Q: The target is a DUF2840 domain-containing protein from Rhodobacterales, or possibly one domain of it: MKVLEWYFGFHAPASLRDLRAGASLRTIFGHVEAWGYTADDTWIFFDPRGAGTRILITHLHDEVEDQMVARLETCQLILKIAPDDRQLRVPLHLGMNCASQCAHLVGRRAFGPGGLRRMLLKNGAEIIHDTERRPGGKG

The starting binder is this nanobody, numbered sequentially rather than by an antibody scheme: QVQLQESGGGLVEAGGSLRLSCLGSGLVSRLYSMGWFRQAPGKEREFVASIVFAFGYKNYADSVKGRFTISRDNAKNTVYLQMSSLKPEDTAVYYCAGYLAGRQFVWGQGTQVTVSS

Computed backbone of the complex, before any changes:
Amino acid sequence: MKVLEWYFGFHAPASLRDLRAGASLRTIFGHVEAWGYTADDTWIFFDPRGAGTRILITHLHDEVEDQMVARLETCQLILKIAPDDRQLRVPLHLGMNCASQCAHLVGRRAFGPGGLRRMLLKNGAEIIHDTERRPGGKG
Amino acid sequence: QVQLQESGGGLVEAGGSLRLSCLGSGLVSRLYSMGWFRQAPGKEREFVASIVFAFGYKNYADSVKGRFTISRDNAKNTVYLQMSSLKPEDTAVYYCAGYLAGRQFVWGQGTQVTVSS
């Protein structure tokens, strides 16, 4: 059973420590999470955090809807990609952070949330939601 | 600043079909999802169906699964509820609802659906 499509949700930094003097806030993300579904409509929500990874697995449509709407409220950017399992089966870790673990879901590597964003877009990810653009924009 | 207007209600025989429409106007780019609720006389308003626009994710109440289909026309800012195999128990005022950025809800005025036996 394989995930057919992954969504990656990017969150703004949660604290001043996540910010740098003079850095643009529009391009800085503090956390990233992923969710996706299988052919039998099983949904997986994967939230790798420093204090512990949270996973929700559900078939309940009301629960899936609630989780998706919540992420529209909280994520600055949501990208969608169908994994390409013919490319990489690299088992190497670049670190135990949210971005590196999310990159492994699609058999790739990334340094930080910014690197993950660039890698996903380079590999054909679709922008589903972007708060730096007009609400409801396609693009 | 978003307004919703339902249409398509009416009288139909059991086993028949109807299509309800909900037209959104105003700042419709703020809509994350739209859905349908219904209220029969003397009963609480209940969920019927919804669609989350960004994902195309659809949800249905158990009582209507397989008989009702929700869909969206982005070009017209319109959401539809195709109802088939209608039963007298489906008789209600049907309301369109929208969920907007900033955790706001908006409601339409409702349209009557009456299913005769």

How does it sit?

A: All structures and outcomes here are model predictions, so experiments might show something different. The nanobody lies along a helical stretch of the target, from His61 to Glu73, that mixes acidic and hydrophobic side chains. From the binder's CDR2, Phe55 nestles among the target's Tyr7, Trp35, Met68, Leu72, Ile78 and Ile128, while Tyr57 rests against Trp43 and the helix. The binder's Ser50 and Asn59 both hydrogen-bond to the target's Glu65. Tyr32 in CDR1 meets the target's Leu72 and Glu73, and Tyr99 in CDR3 covers its Val69.

Every substitution is in the binder, and each variant is compared with the template, meaning the best design so far.

Q: Is complex formation favoured or disfavoured by Tyr32 to Arg together with Tyr57 to Ile?

A: Strongly disfavoured, in the prediction. In the template, Tyr32 lies against the target's Leu72 and Glu73 and hydrogen-bonds to the Leu72 backbone. Tyr57 covers Trp43, Val64, Glu65 and Met68 and hydrogen-bonds to His61. The variant has no reliable pose. Removing both rings may cost too much packing, but the substitutions cannot be judged separately.

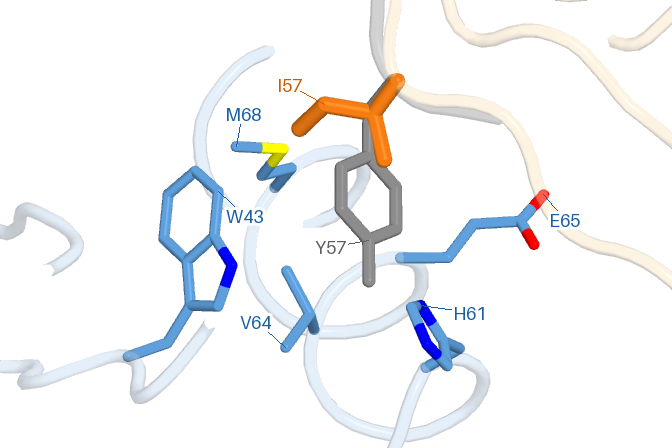
Tyr57 to Ile, overlaid on the earlier pose near the target's Trp43, His61, Val64, Glu65 and Met68, with the old side chain gray, the new one orange and target residues blue. These views use one predicted model apiece and draw its polar contacts as dashes; a bond that most other predictions lack is treated as absent in the text.

Q: Would Ser50 to Asp, in CDR2, help or hurt the interaction?

A: It is predicted to hurt. Serine's hydroxyl donates a hydrogen bond to the target's Glu65, and with aspartate no convincing pose emerges. The likely reason is that a donor gives way to a negative charge facing another negative charge.

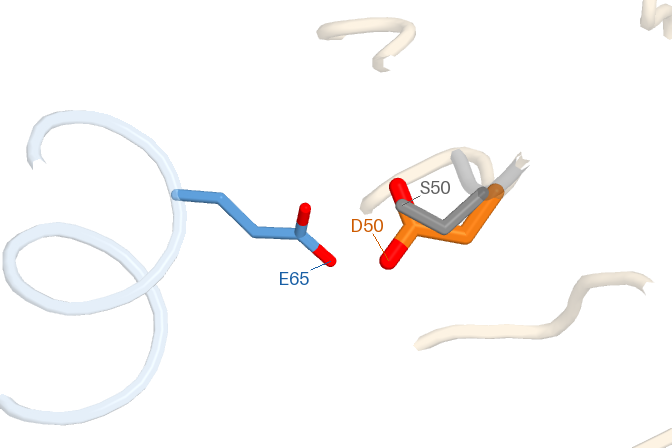
Ser50 to Asp, overlaid on the earlier pose beside the target's Glu65.

Q: Should I expect Phe55 to Gln with Arg103 to Gln to leave binding intact, or change it?

A: Expect a change, much for the worse. Phe55 fills the target's hydrophobic pocket, and the backbone of Arg103, in CDR3, hydrogen-bonds to the target's Glu73. The variant cannot be placed with confidence. A polar amide seems a poor match for that pocket, though losing a positive charge near an acidic surface could also contribute.

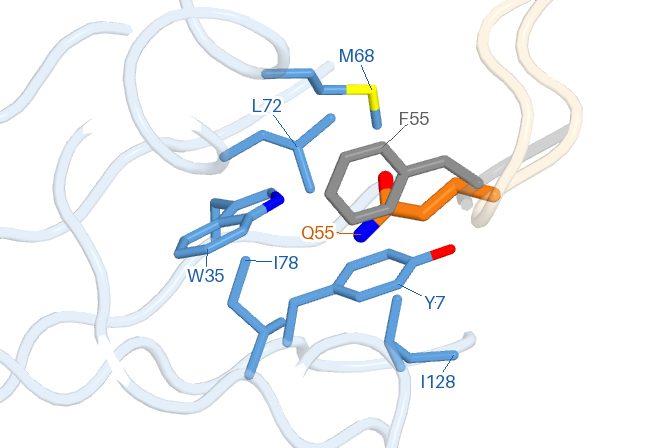
Phe55 to Gln, overlaid on the earlier pose among the target's Tyr7, Trp35, Met68, Leu72, Ile78 and Ile128.

Q: If the template acquires Gly56 to Asp and Gly102 to Val, which direction would binding move?

A: Upward, by the prediction, and this variant becomes the template. Gly102 in CDR3 only grazes the target's Glu73, whereas valine sits against Val69 and Ala70 and makes a backbone hydrogen bond to Glu73. Position 56 in CDR2 has no lasting contact before or after. Nearby, the binder's Asn59 and Tyr99 gain hydrogen bonds to the target's His61 and Asp66 respectively, while its Val52 leaves Val69. Valine's new hydrophobic contact is a plausible cause, but it is not tested alone.

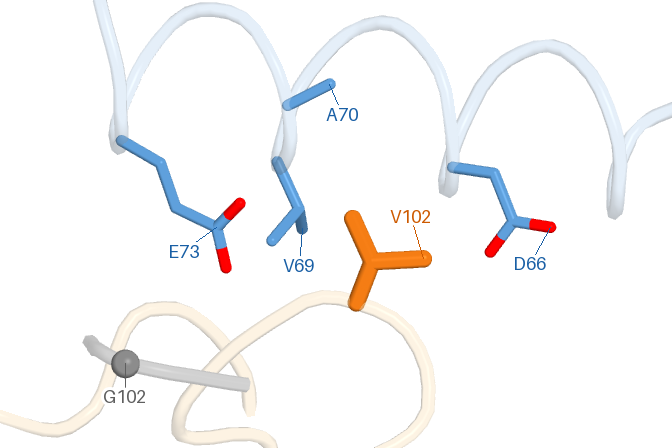
Gly102 to Val, with the old binder overlaid on the new pose, near the target's Asp66, Val69, Ala70 and Glu73.

Q: Does Lys58 to Asn plus Arg103 to Asp make this a better binder?

A: No, a far worse one, as modelled. Lys58 in CDR2 just brushes the target's His61, and Arg103 has no stable contact in this template, so direct contacts do not explain why the variant lacks a dependable pose. Removing positive charges and adding a negative one may make the binder less compatible with the acidic helix.

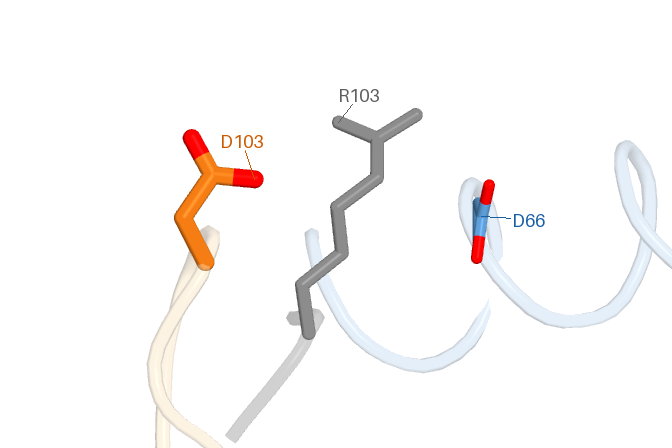
Arg103 to Asp, shown with the target's Asp66.

Q: Ser50 to Ala with Phe55 to Met: good idea or bad idea for binding?

A: Bad idea; predicted binding drops. Alanine cannot keep serine's hydrogen bond to the target's Glu65. Methionine still meets Tyr7, Trp35, Met68 and Leu72 and adds a backbone hydrogen bond to Tyr7, but loses Ile78 and Ile128. The binder's Val52 picks up the target's Met68, while Asn59 loses its bond to His61. Either the missing hydroxyl or the less complete pocket filling could be responsible.

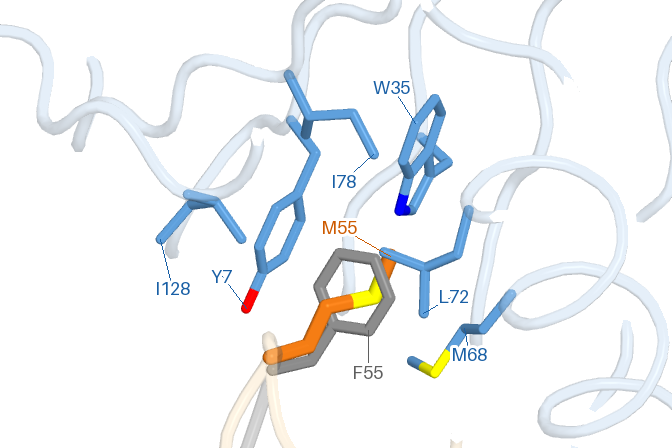
Phe55 to Met among the target's Tyr7, Trp35, Met68, Leu72, Ile78 and Ile128.

Q: Is complex formation favoured or disfavoured by Tyr99 to Arg, in CDR3?

A: Strongly favoured, in the prediction, and this variant is the new template. Tyrosine lies against the target's Glu65 and Val69 and hydrogen-bonds to Asp66. Arginine keeps the Val69 contact and forms salt bridges with Glu65 and Asp66. It appears to suit both characters of this helix, offering a hydrocarbon stem to the valine and a positive tip to the acids.

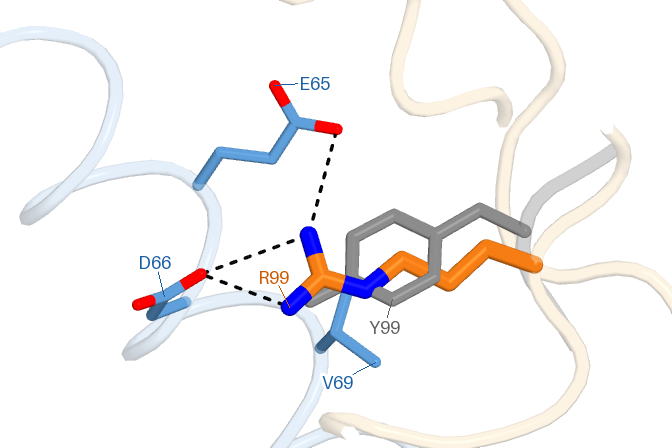
Tyr99 to Arg beside the target's Glu65, Asp66 and Val69.

Q: Would Tyr32 to Phe with Ala101 to Gly help or hurt?

A: Neither, really, as computed, so the template stays. Phenylalanine covers the target's Val69, Leu72 and Glu73 just as tyrosine does, which suggests the hydroxyl is dispensable here. Position 101 in CDR3 only skims Val69 and Glu73 with either residue.

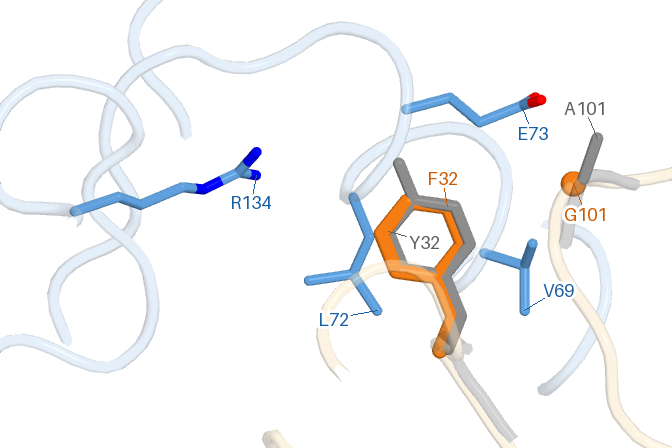
Tyr32 to Phe and Ala101 to Gly near the target's Val69, Leu72, Glu73 and Arg134.

Q: Should I expect Asn59 to Tyr with Leu100 to Arg to leave binding intact?

A: Yes, predicted binding is about the same, and neither is carried forward. Tyr59 rests on the target's His61 as asparagine does, and Arg100, like leucine, hardly reaches Glu73. The binder's Phe47 and Ser50 gain contacts with His61, while its Tyr57 loses Glu65. The added arginine forms no salt bridge, so a positive charge seems to need the right placement to pay off.

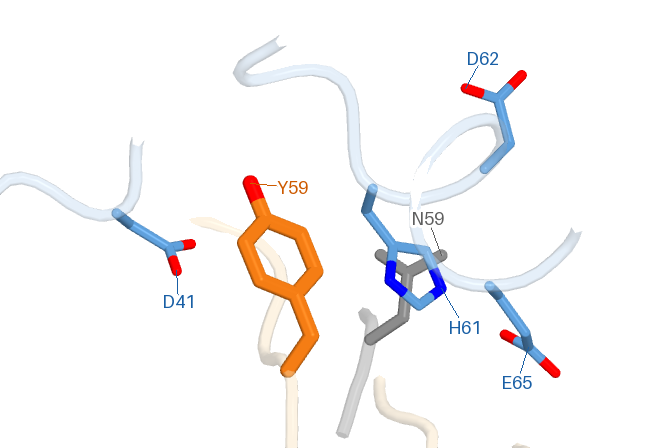
Asn59 to Tyr near the target's Asp41, His61, Asp62 and Glu65.

Q: If the template acquires Phe55 to Ile, which way would binding move?

A: Sharply downward, in the model. Isoleucine keeps the target's Tyr7 and Met68 but loses Trp35, Leu72, Ile78 and Ile128, and the binder's Tyr57 slips off Glu65. Hydrophobicity alone is apparently not enough: a short, branched side chain cannot span the pocket as the flat ring does.

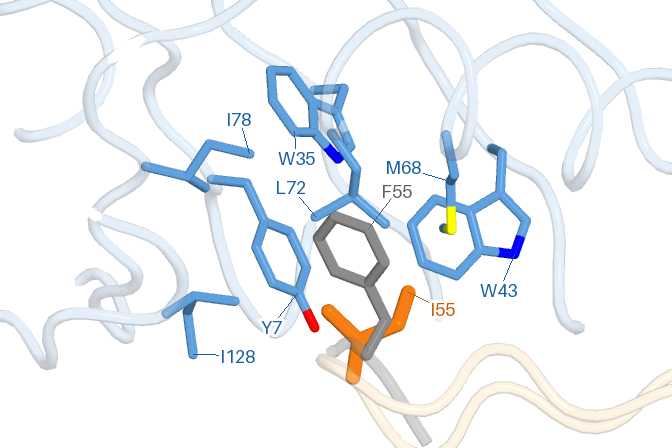
Phe55 to Ile among the target's Tyr7, Trp35, Trp43, Met68, Leu72, Ile78 and Ile128.

Q: Does Tyr57 to Leu make this a better binder?

A: No, it is predicted to be about the same, so tyrosine stays. Leucine gives up the target's His61, Val64 and Glu65 but holds Trp43 and Met68, which may be the contacts that matter most here. The earlier loss with Ile57 therefore need not mean a ring is required, since that variant also carries Arg32 and comes from a different template.

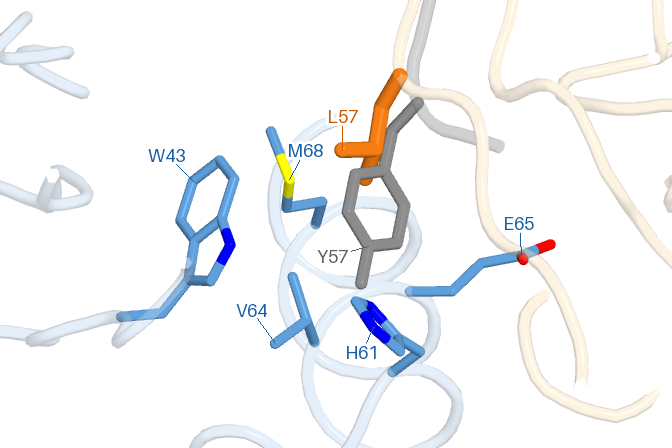
Tyr57 to Leu near the target's Trp43, His61, Val64, Glu65 and Met68.

Q: Lys58 to Thr: good idea or bad idea?

A: Neither; modelled binding holds steady, and the template is kept. Lysine's faint contact with the target's His61 disappears at no evident cost. This hints that Asp103 is the more damaging partner in the earlier pair with Asn58, without proving it.

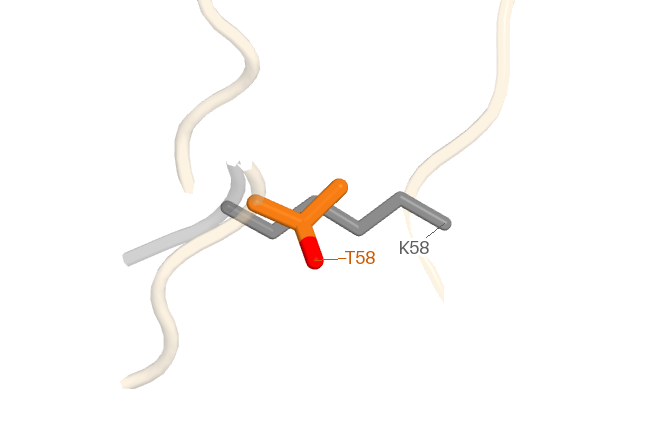
Lys58 to Thr, with no target residue close enough to be drawn.

Q: Is complex formation favoured or disfavoured by Val52 to Thr, in CDR2?

A: Neither, as predicted, so valine remains. It leans on the target's Glu65, whereas threonine only lightly meets Glu65, Val69 and Leu72. The side chains are similar in shape, and swapping a methyl for a hydroxyl seems to matter little here.

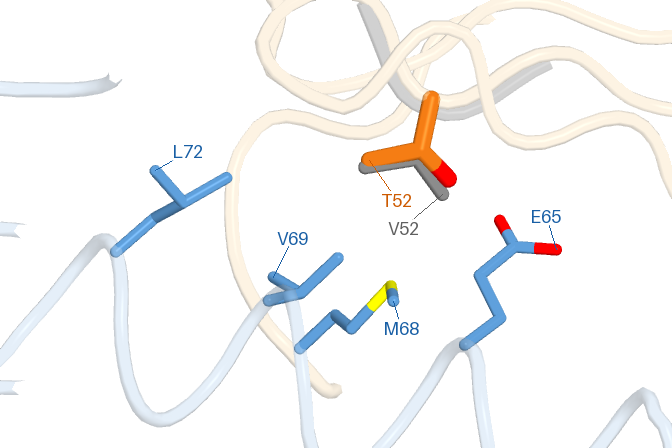
Val52 to Thr near the target's Glu65, Met68, Val69 and Leu72.

Q: Would Leu100 to Gln help or hurt?

A: Neither, in the prediction, and the template is unchanged. Both residues scarcely reach the target's Glu73. Along with the Arg100 variant, this suggests that position 100 is peripheral and accepts quite different chemistry.

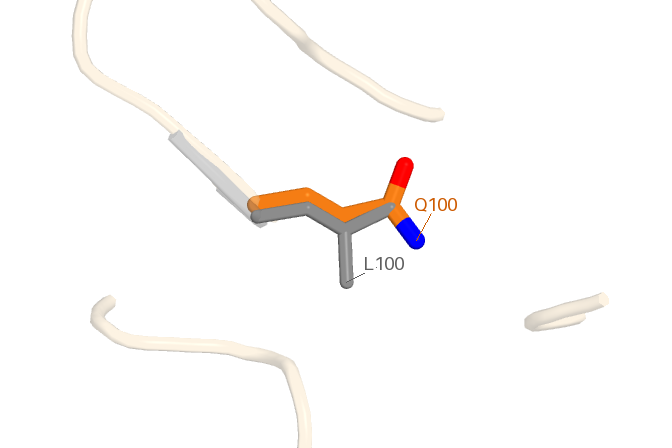
Leu100 to Gln, with no target residue near enough to be shown.

Q: Should I expect Arg99 to Met to leave binding intact, or change it?

A: Expect a change for the worse. Methionine keeps the contact with the target's Val69 but cannot form the salt bridges to Glu65 and Asp66. Since it is also long and flexible, the comparison points to charge as the source of arginine's advantage.

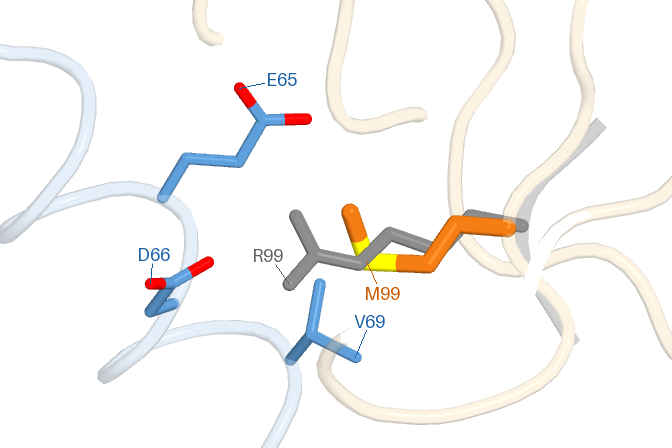
Arg99 to Met beside the target's Glu65, Asp66 and Val69.

Q: If the template acquires Phe55 to Ile and Val102 to Lys, where would binding go?

A: Far downward, as modelled. Of the target's pocket residues, isoleucine now meets only Met68 and Ile128. Lysine makes a backbone hydrogen bond to Glu73 but loses valine's packing against Val69 and Ala70. Ile55 alone already brings a large predicted loss, so the effect of lysine is unclear.

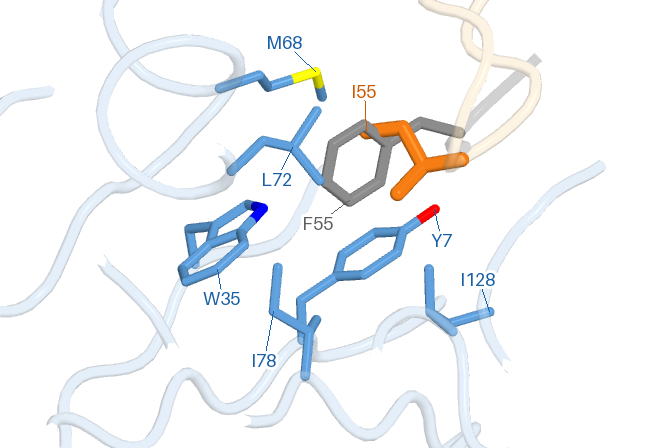
Phe55 to Ile amid the target's Tyr7, Trp35, Met68, Leu72, Ile78 and Ile128.

Q: Which design is best overall?

A: The one carrying Gly56 to Asp, Tyr99 to Arg and Gly102 to Val. It is predicted to bind far better than the start, with moderate confidence in the modelled interface.

Its sequence is: QVQLQESGGGLVEAGGSLRLSCLGSGLVSRLYSMGWFRQAPGKEREFVASIVFAFDYKNYADSVKGRFTISRDNAKNTVYLQMSSLKPEDTAVYYCAGRLAVRQFVWGQGTQVTVSS

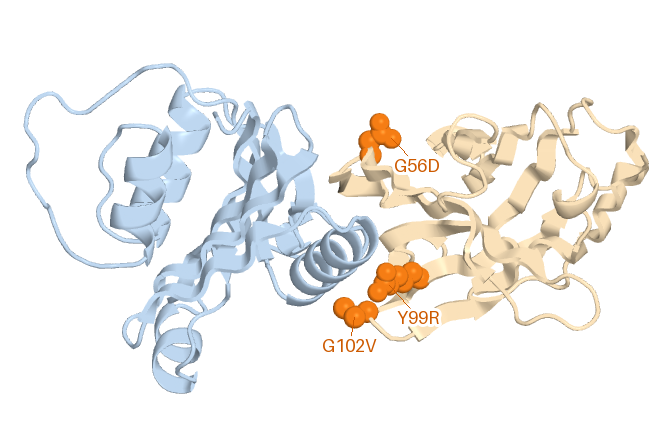
The whole final complex, with the target pale blue, the binder pale orange and the side chains that differ from the start as orange spheres.

Q: What does this target want from a binder?

A: The predictions favour phenylalanine at binder position 55, spanning the hydrophobic pocket, and arginine at 99, pairing with the target's Glu65 and Asp66 while covering Val69. Around these, they favour serine at 50 as a hydrogen-bond donor to Glu65, and are consistent with an aromatic ring at 32 and tyrosine or leucine at 57 against Trp43 and Met68. Valine at 102 covers the target's Val69 and Ala70, though its benefit is seen only together with Asp56. Binder positions 52, 58, 59, 100 and 101 look more tolerant.

The predictions argue against a smaller or polar side chain at 55, an uncharged one at 99, and an acid facing the target's acidic helix, at 50 and possibly at 103.